The target is a polygalacturonase from Streptosporangiaceae: MRRSILAVAMAAALACTITTPPASASAAIYTCASGNRFLLSDLLGYYIIASGCTGPAGPGGGTVSIPSGTYHCITVNFNTTINLLNGQRC

The starting antibody Fv, numbered sequentially along each chain: VH: EVTLKESGPALVKPTQTLTLTCTFSGFSLSTSGSGIGWIRQPPGKALEWLANITQEDEKYYNPSLKNRLTISKDTSKNQVVLTMTNMDPVDTATYYCAYRNEIFYYVWGQGTMVTVSS VL: DIQMTQSPSSLSASVGDRVTITCLASEDADEILAWYQQKPGKAPKLLIYAADFLFSGVPSRFSGSGSGTDYTLTISSLQPEDFATYYCQQNHQGRVTFGGGTKVEIK

Modelled complex:
């Protein structure tokens, strides 16, 4: 399991005060009109399935807001063509 | 628009090898856990899962058919290919490909009917 | 692998009836269960995921419930467009099993 808290959880943090590579894009932010969060398994953690979302396409970590709340997901797959978001480890 | 389209022969003789191609557009297999599966349905009967392939190139097969099935992908062509050897008339079915995450299928192709007969 | 026993295999009901379809898993399905609707000549479409979540665009008269080995799809007020065959689906470690299907006939 990958668990680099410094790489993912603080993507939007002031990592720029440390001699880091070119600043990565701010942690992606997704706002979704609908969606649900559920436990997939103890090993795989929580998933979010959401739609009506805005945010960048493609893989990466980010913050996902659905009607039930706002969650940090280690991985987000957002397909903009069908407007379907899969969040992993949320 | 996201689409998947199955292509291959409509008629296959017993013992021949069936090769089906799933061509998809409107998405790519670029995210961990995403994948394509193959499912078949004999006329008037239930859905039967055949195989899945993930973006990471992990391959999963129906255990009752595992020695007959091979799944592969060509991401440069947005294609997934299923090969099924030693076809028999009981394999006559509509064959679907479908886009999935780790647990369910979101988008299905329209299916292609394959008849196995002499 | 997990076997799915779906019942009934077929049923007839009137418009407005409450319809219940059951899937029994041979082992704990851990609520990773989906329901699909298939109309004649069409590909299946997803209705319910993770046992009880409604997929986007699915009418609210559909609901799912269950845990462990027992799962249920309910249509609270059957409509003419609900004539279809319904399948449950379990996914375990990349392998998939579908139920045998339930054909719902109106009238």
């Amino acid at each position: 399991m990958r668990r680099s808290i410094l790489a993912v959880a603080m993507a939007a943090a002031l990592a720029c005060t440390i001699t880091t590579p070119p600043a990565s894009a701010s942690a992606a932010i997704y706002t979704c009109a609908s969606g649900n969060r559920f436990l997939l398994s103890d090993l795989l953690g929580y998933y979010i399935i959401a739609s009506g979302c805005t945010g960048p396409a493609g893989p990466g970590g980010g913050t996902v807001s659905i009607p039930s709340g706002t969650y940090h997901c280690i991985t987000v797959n957002f397909n903009t063509t069908i407007n379907l978001l899969n969040g992993q480890r949320c | 628009e996201v689409t998947l389209k199955e292509s291959g022969p409509a008629l296959v003789k017993p013992t021949q090898t069936l090769t089906l191609t799933c061509t998809f557009s409107g998405f790519s297999l670029s995210t961990s856990g995403s994948g394509i599966g193959w499912i078949r349905q004999p006329p008037g009967k239930a859905l039967e899962w055949l195989a899945n392939i993930t973006q990471e190139d992990e391959k999963y097969y129906n255990p009752s058919l595992k020695n007959r099935l091979t799944i592969s992908k060509d991401t440069s062509k947005n294609q997934v290919v299923l090969t099924m050897t030693n076809m028999d008339p009981v394999d006559t079915a509509t064959y679907y490909c479908a886009y999935r995450n780790e647990i369910f299928y979101y988008v299905w192709g329209q299916g292609t009917m394959v008849t196995v007969s002499s | 692998d997990i076997q799915m026993t779906q019942s009934p295999s077929s049923l007839s009901a009137s418009v407005g009836d409450r319809v219940t379809i059951t899937c029994l898993a041979s082992e704990d399905a851990d609520e990773i269960l989906a329901w699909y609707q298939q109309k004649p000549g069409k590909a299946p479409k997803l209705l319910i995921y993770a046992a009880d979540f409604l997929f986007s665009g699915v009418p609210s008269r559909f609901s799912g419930s269950g845990s462990g080995t027992d799962y249920t799809l309910t249509i609270s007020s059957l409509q003419p467009e609900d004539f279809a065959t319904y399948y449950c689906q379990q996914n375990h470690q990349g392998r998939v099993t579908f139920g045998g299907g339930t054909k719902v006939e109106i009238k």

All complexes described here are computer models, and the binding outcomes drawn from them are predictions, not measurements.

The first step makes heavy-chain F104Y in CDR-H3, and the predicted effect is negative. Phe104 rests against target Ile49, whereas the tyrosine variant cannot be placed reliably. The added hydroxyl may be costly to bury beside a nonpolar side chain. The starting design remains the current lead.

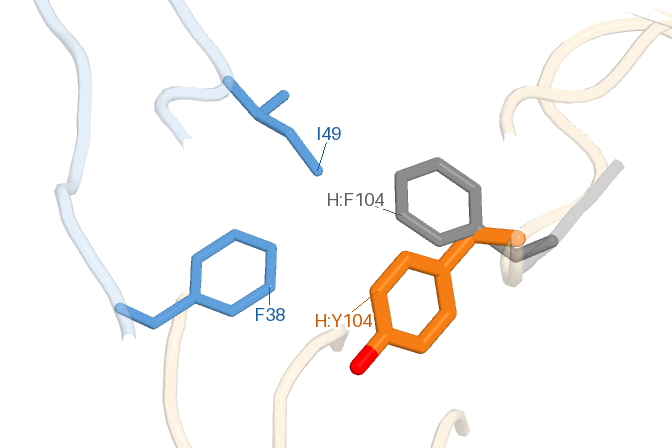
Heavy-chain F104Y, with the old side chain in gray, the new one in orange, and target Phe38 and Ile49 in blue. Here and below, any dashes link polar atoms that lie close in one sampled model; the text follows the consensus of the predictions, so the two can differ.

Light-chain Y49A, a framework mutation, is predicted to weaken binding. Tyr49 hydrogen-bonds to target Asn36 and lies against target Phe38 and Ile49. The variant's binding mode is uncertain, but alanine has neither the hydroxyl nor the ring to do those jobs.

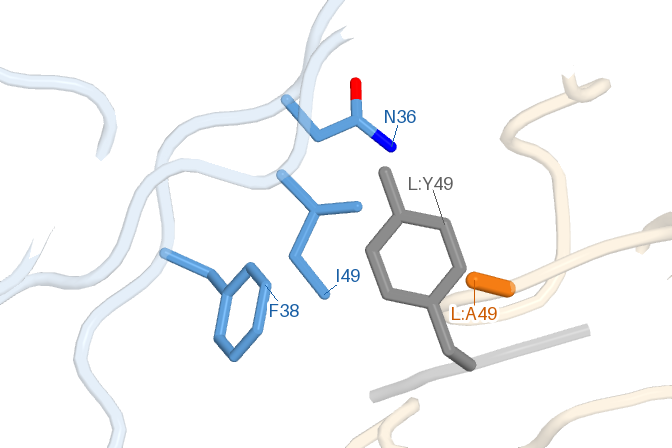
Light-chain Y49A beside target Asn36, Phe38 and Ile49.

Heavy-chain Y106V in CDR-H3 ranks lower than the current lead. Tyr106 contacts target Leu84 and Asn86 and hydrogen-bonds to the latter. The valine variant gives no dependable model; its side chain is hydrophobic but probably too short to cover the same surface.

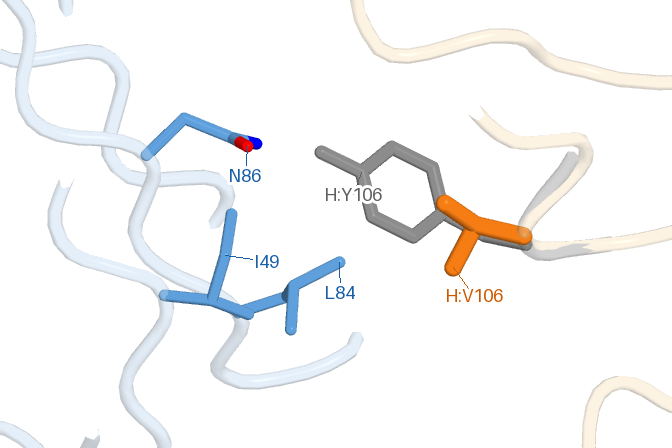
Heavy-chain Y106V overlaid on the earlier pose, with target Ile49, Leu84 and Asn86.

With heavy-chain Y106S, predicted binding is greatly reduced. No clear arrangement emerges to replace the tyrosine's contacts. Serine is both small and polar, and its larger setback compared with valine suggests that nonpolar surface matters next to target Leu84.

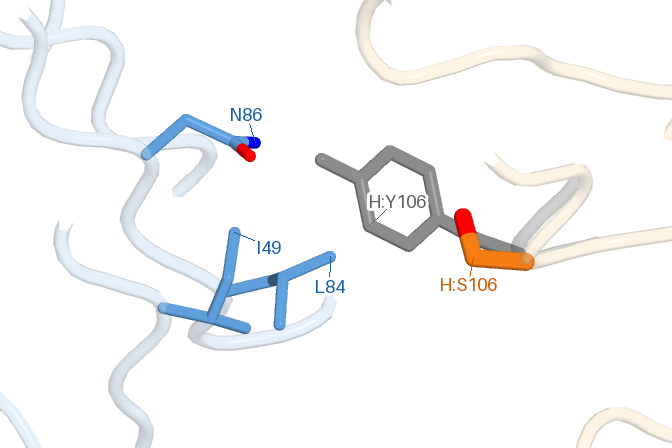
Heavy-chain Y106S on the earlier pose, near target Ile49, Leu84 and Asn86.

Heavy-chain Y106D is predicted to diminish binding sharply. Its contacts cannot be read with confidence, but a short, charged side chain would likely pay heavily for shedding water where the ring meets target Leu84. The current lead keeps Tyr106.

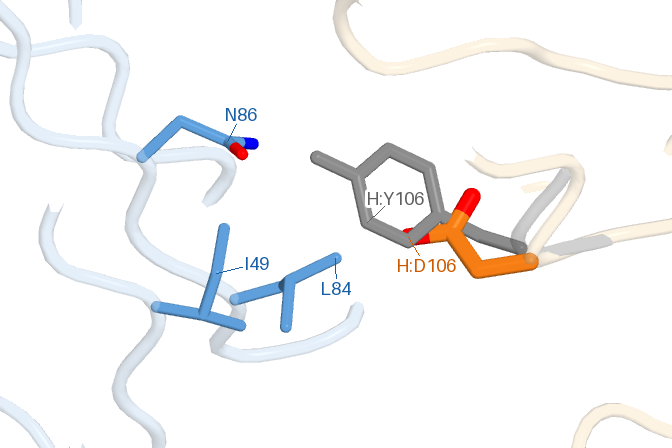
Heavy-chain Y106D superposed on the earlier pose, with target Ile49, Leu84 and Asn86.

The next step, light-chain F53I in CDR-L2, has a negative predicted effect. Phe53 sits against target Asn36 and Phe38, while the isoleucine variant has no well-defined placement. Hydrophobicity alone seems insufficient, perhaps because a branched chain cannot match a flat ring against another aromatic residue.

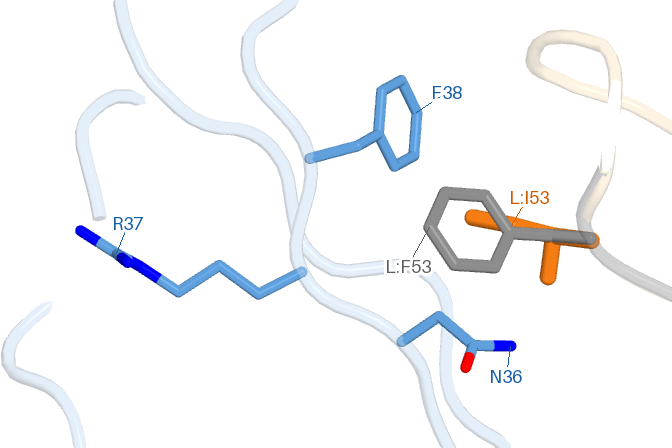
Light-chain F53I overlaid on the earlier pose, with target Asn36, Arg37 and Phe38.

Light-chain F53Q also ranks lower. Glutamine could in principle hydrogen-bond with target Asn36, but no reliable model supports that, and the mutation removes the ring that meets target Phe38.

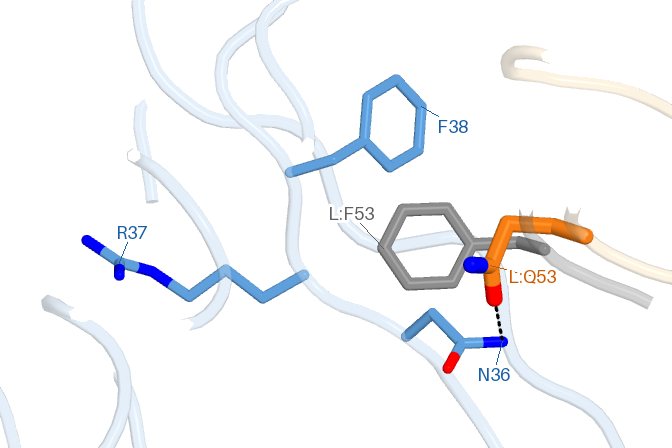
Light-chain F53Q beside target Asn36, Arg37 and Phe38.

Light-chain F53H is predicted to weaken binding. Histidine keeps a flat ring, though a smaller and more polar one, and the complex is again uncertain. Together these variants suggest that target Phe38 prefers a partner that is both aromatic and nonpolar.

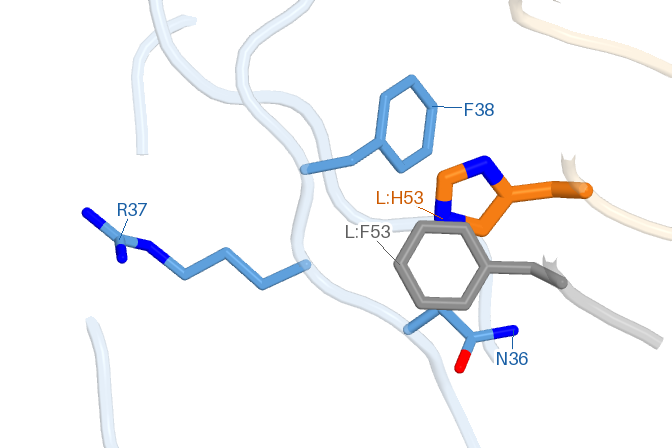
Light-chain F53H with target Asn36, Arg37 and Phe38.

For heavy-chain Y99R in CDR-H3, predicted binding is reduced. Tyr99 only grazes target Asn77 and the arginine variant cannot be positioned with confidence, so the contacts do not explain the result. The starting design is still the current lead.

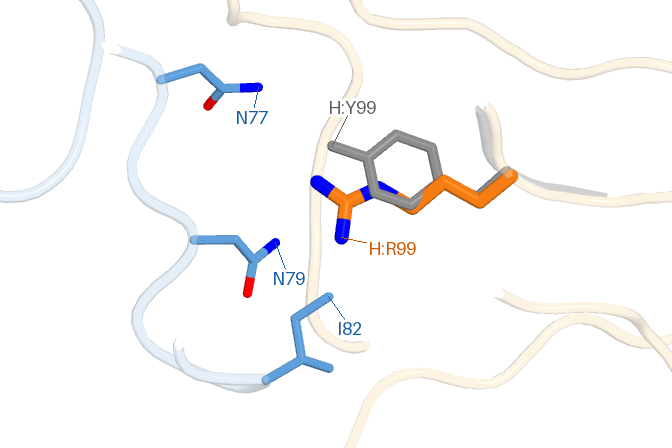
Heavy-chain Y99R on the earlier pose, near target Asn77, Asn79 and Ile82.

Heavy-chain T54W in CDR-H2 and light-chain I32R in CDR-L1, made in one step, are predicted to boost binding greatly. Neither threonine nor tryptophan at position 54 holds a consistent target contact at this stage, and Arg32 leans on target Leu40 as Ile32 did, presumably through its nonpolar stem.

The binder also shifts on the target. Heavy-chain Ile103 gains contact with target Tyr47 and Ile49, and heavy-chain Asn101 settles against target Asn86. Hydrogen bonds are lost from heavy-chain Glu102 to target Tyr47 and from heavy-chain Tyr106 to target Asn86. Closer CDR-H3 packing may outweigh those losses, but neither mutation can be credited alone. Both are carried into the current lead.

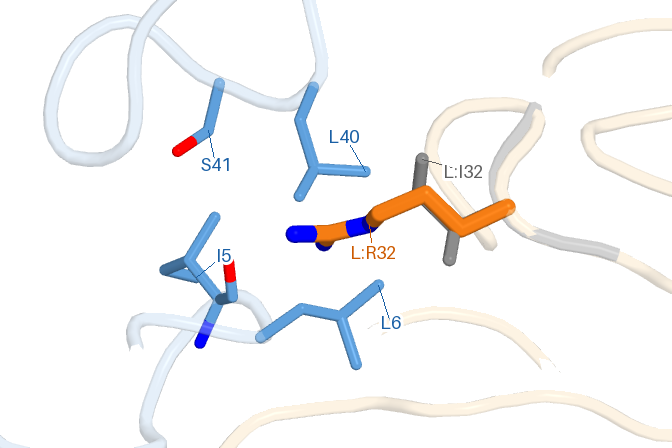
Light-chain I32R, with the old binder overlaid on the new pose, near target Ile5, Leu6, Leu40 and Ser41.

Heavy-chain S34I in CDR-H1 ranks higher. Serine hardly reaches target Asn77, whereas isoleucine fits against it, and heavy-chain Tyr60 picks up a contact with target Arg2. The larger side chain probably fills a gap, since even a polar residue such as asparagine offers surface to pack against. The mutation is kept.

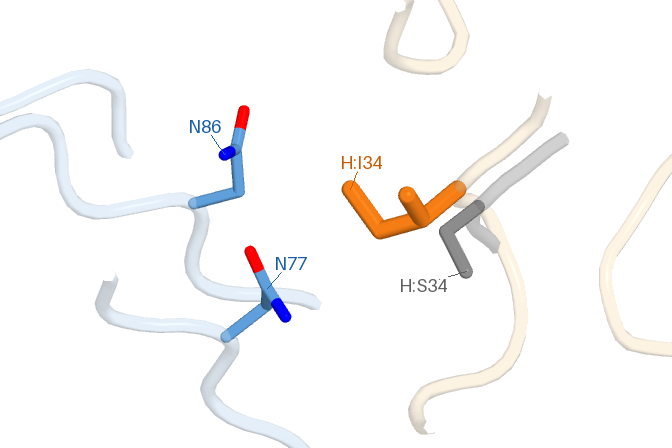
Heavy-chain S34I beside target Asn77 and Asn86.

With heavy-chain Y106M, predicted binding is improved. In the current lead, Tyr106 touches target Ile82 and Leu84 and has regained its hydrogen bond to target Asn86. Methionine retains only the Leu84 contact, so the contacts alone do not account for the gain. One reading that also fits valine, serine and aspartate, though they were tried in the starting design, is that this site needs nonpolar reach and a flexible chain fits more easily than a ring. Met106 joins the current lead.

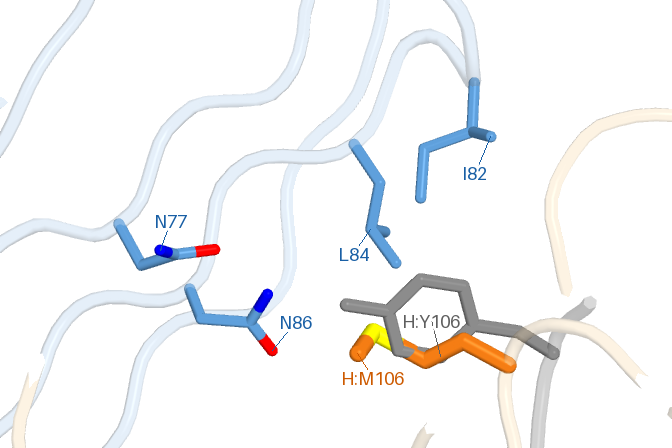
Heavy-chain Y106M among target Asn77, Ile82, Leu84 and Asn86.

Heavy-chain E102Q in CDR-H3 leaves predicted binding essentially unchanged. Glu102 lies against target Arg2, Leu40 and Tyr47 and forms a salt bridge with Arg2. Glutamine keeps the Leu40 and Tyr47 contacts but trades Arg2 for a hydrogen bond to target Gln88. Heavy-chain Trp54, which by now touches Arg2, loses that contact too. The gain and losses appear to cancel, and Glu102 stays.

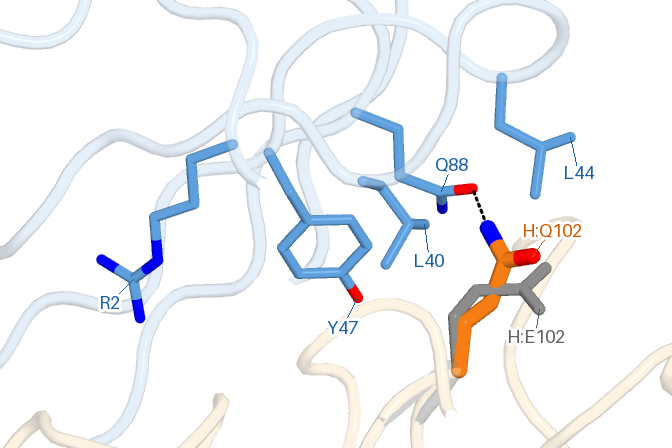
Heavy-chain E102Q with target Arg2, Leu40, Leu44, Tyr47 and Gln88.

The predicted effect of light-chain F53S is strongly negative. Phe53 still covers target Asn36 and Phe38 in the current lead, and the serine variant yields no trustworthy complex. As the smallest replacement tried here, serine probably leaves the most of that surface bare.

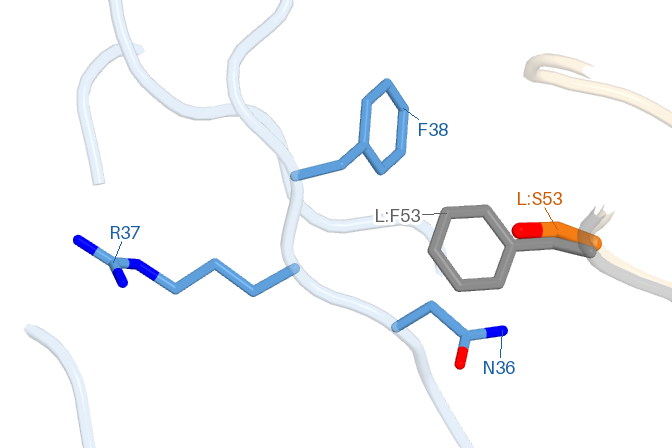
Light-chain F53S on the earlier pose, near target Asn36, Arg37 and Phe38.

Heavy-chain E56D in CDR-H2 is predicted to diminish binding. Glu56 forms a salt bridge with target Arg2, while the shorter aspartate pairs with target Arg3 instead. Heavy-chain Trp54 and Glu102 also lose their packing against Arg2. The charge is the same, so glutamate's extra length may be what holds Arg2 among its partners. The current lead is retained.

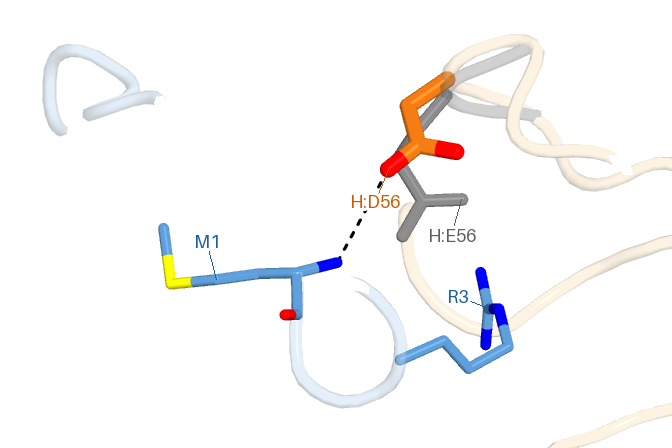
Heavy-chain E56D, with the old binder overlaid on the new pose, near target Met1 and Arg3.

A step combining heavy-chain S30G and I34R in CDR-H1 ranks far lower. Ser30 only brushes target Pro59, Ile34 rests on target Asn77, and the variant's placement is unresolved. Arginine may crowd the space that isoleucine fills, or glycine may loosen the loop; the two effects cannot be separated.

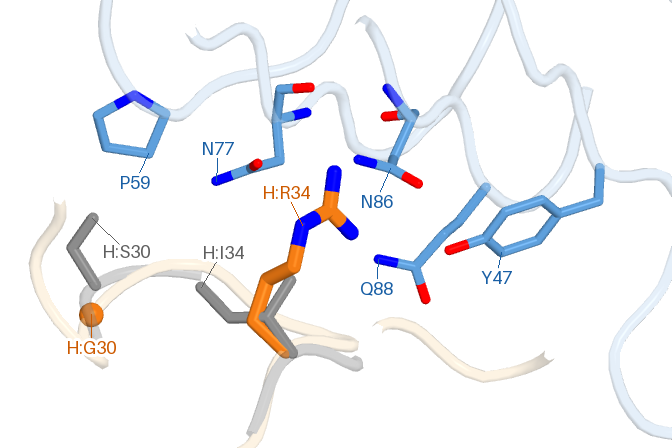
Heavy-chain S30G and I34R on the earlier pose, with target Tyr47, Pro59, Asn77, Asn86 and Gln88.

Heavy-chain F104L and M106S together are predicted to weaken binding severely. In the current lead, Phe104 spans target Ile49 and Leu84, and Met106 also meets Leu84. The variant has no reliable model, but both mutations take nonpolar bulk out of CDR-H3. This agrees with the earlier serine result at position 106, although leucine's share is unknown. Neither mutation is kept.

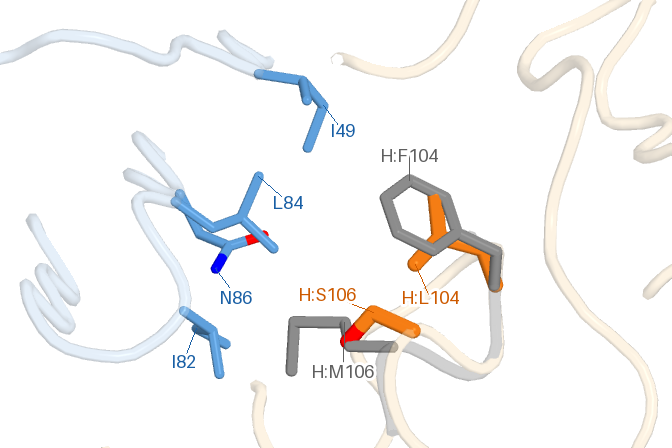
Heavy-chain F104L and M106S on the earlier pose, with target Ile49, Ile82, Leu84 and Asn86.

With light-chain G94N in CDR-L3, predicted binding is much reduced. The Gly94 backbone hydrogen-bonds to the backbone of target Arg2, whereas asparagine makes no lasting target contact. Glycine likely permits a close approach or a loop shape that the added side chain disrupts, and it stays in place.

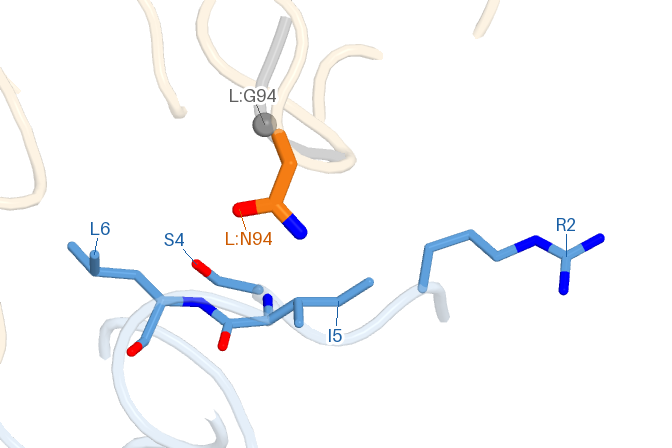
Light-chain G94N beside target Arg2, Ser4, Ile5 and Leu6.

The best design overall carries heavy-chain S34I, T54W and Y106M with light-chain I32R. It ranks far higher than the start and has a confidently modelled interface: VH: EVTLKESGPALVKPTQTLTLTCTFSGFSLSTSGIGIGWIRQPPGKALEWLANIWQEDEKYYNPSLKNRLTISKDTSKNQVVLTMTNMDPVDTATYYCAYRNEIFYMVWGQGTMVTVSS VL: DIQMTQSPSSLSASVGDRVTITCLASEDADERLAWYQQKPGKAPKLLIYAADFLFSGVPSRFSGSGSGTDYTLTISSLQPEDFATYYCQQNHQGRVTFGGGTKVEIK

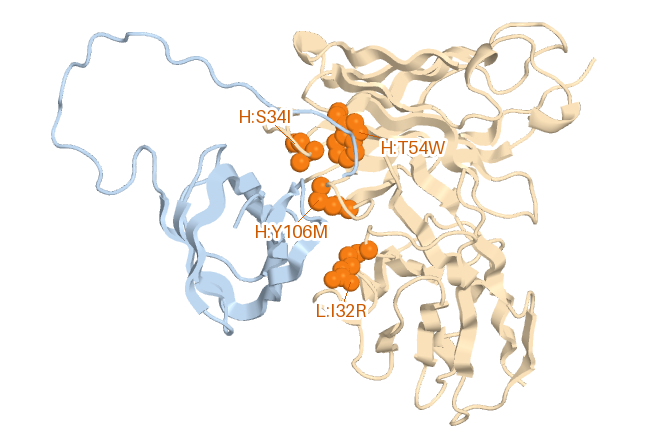
The whole final complex, with the target in pale blue, the binder in pale orange and side chains that differ from the start as orange spheres.

The predictions favor a binder that covers the target's nonpolar strand residues Phe38, Ile49 and Leu84 with substantial hydrophobic side chains. Light-chain Tyr49 and Phe53 supply rings around Phe38, with Tyr49 also hydrogen-bonding to target Asn36. Heavy-chain Ile103 and Phe104 and light-chain Phe55 extend that cover across Ile49 and Leu84. Heavy-chain position 106 favors a long nonpolar side chain, methionine being the best tried, and heavy-chain position 34 favors isoleucine over serine against target Asn77.

Around this core, the favored design meets target Arg2 with heavy-chain Trp54, Glu56 and Glu102 and the backbone of light-chain Gly94, and target Arg3 with heavy-chain Glu58 and Tyr60. Hydrogen bonds from heavy-chain Thr31 and Asn101 reach target Asn77 and Asn86, respectively. Glutamine is tolerated at heavy-chain position 102. The predictions argue against replacing the light-chain rings at positions 49 and 53 or putting asparagine at light-chain position 94. In the heavy chain, they disfavor a shorter acid at 56, arginine at 99, an added hydroxyl at 104, and short side chains at 106, especially polar ones.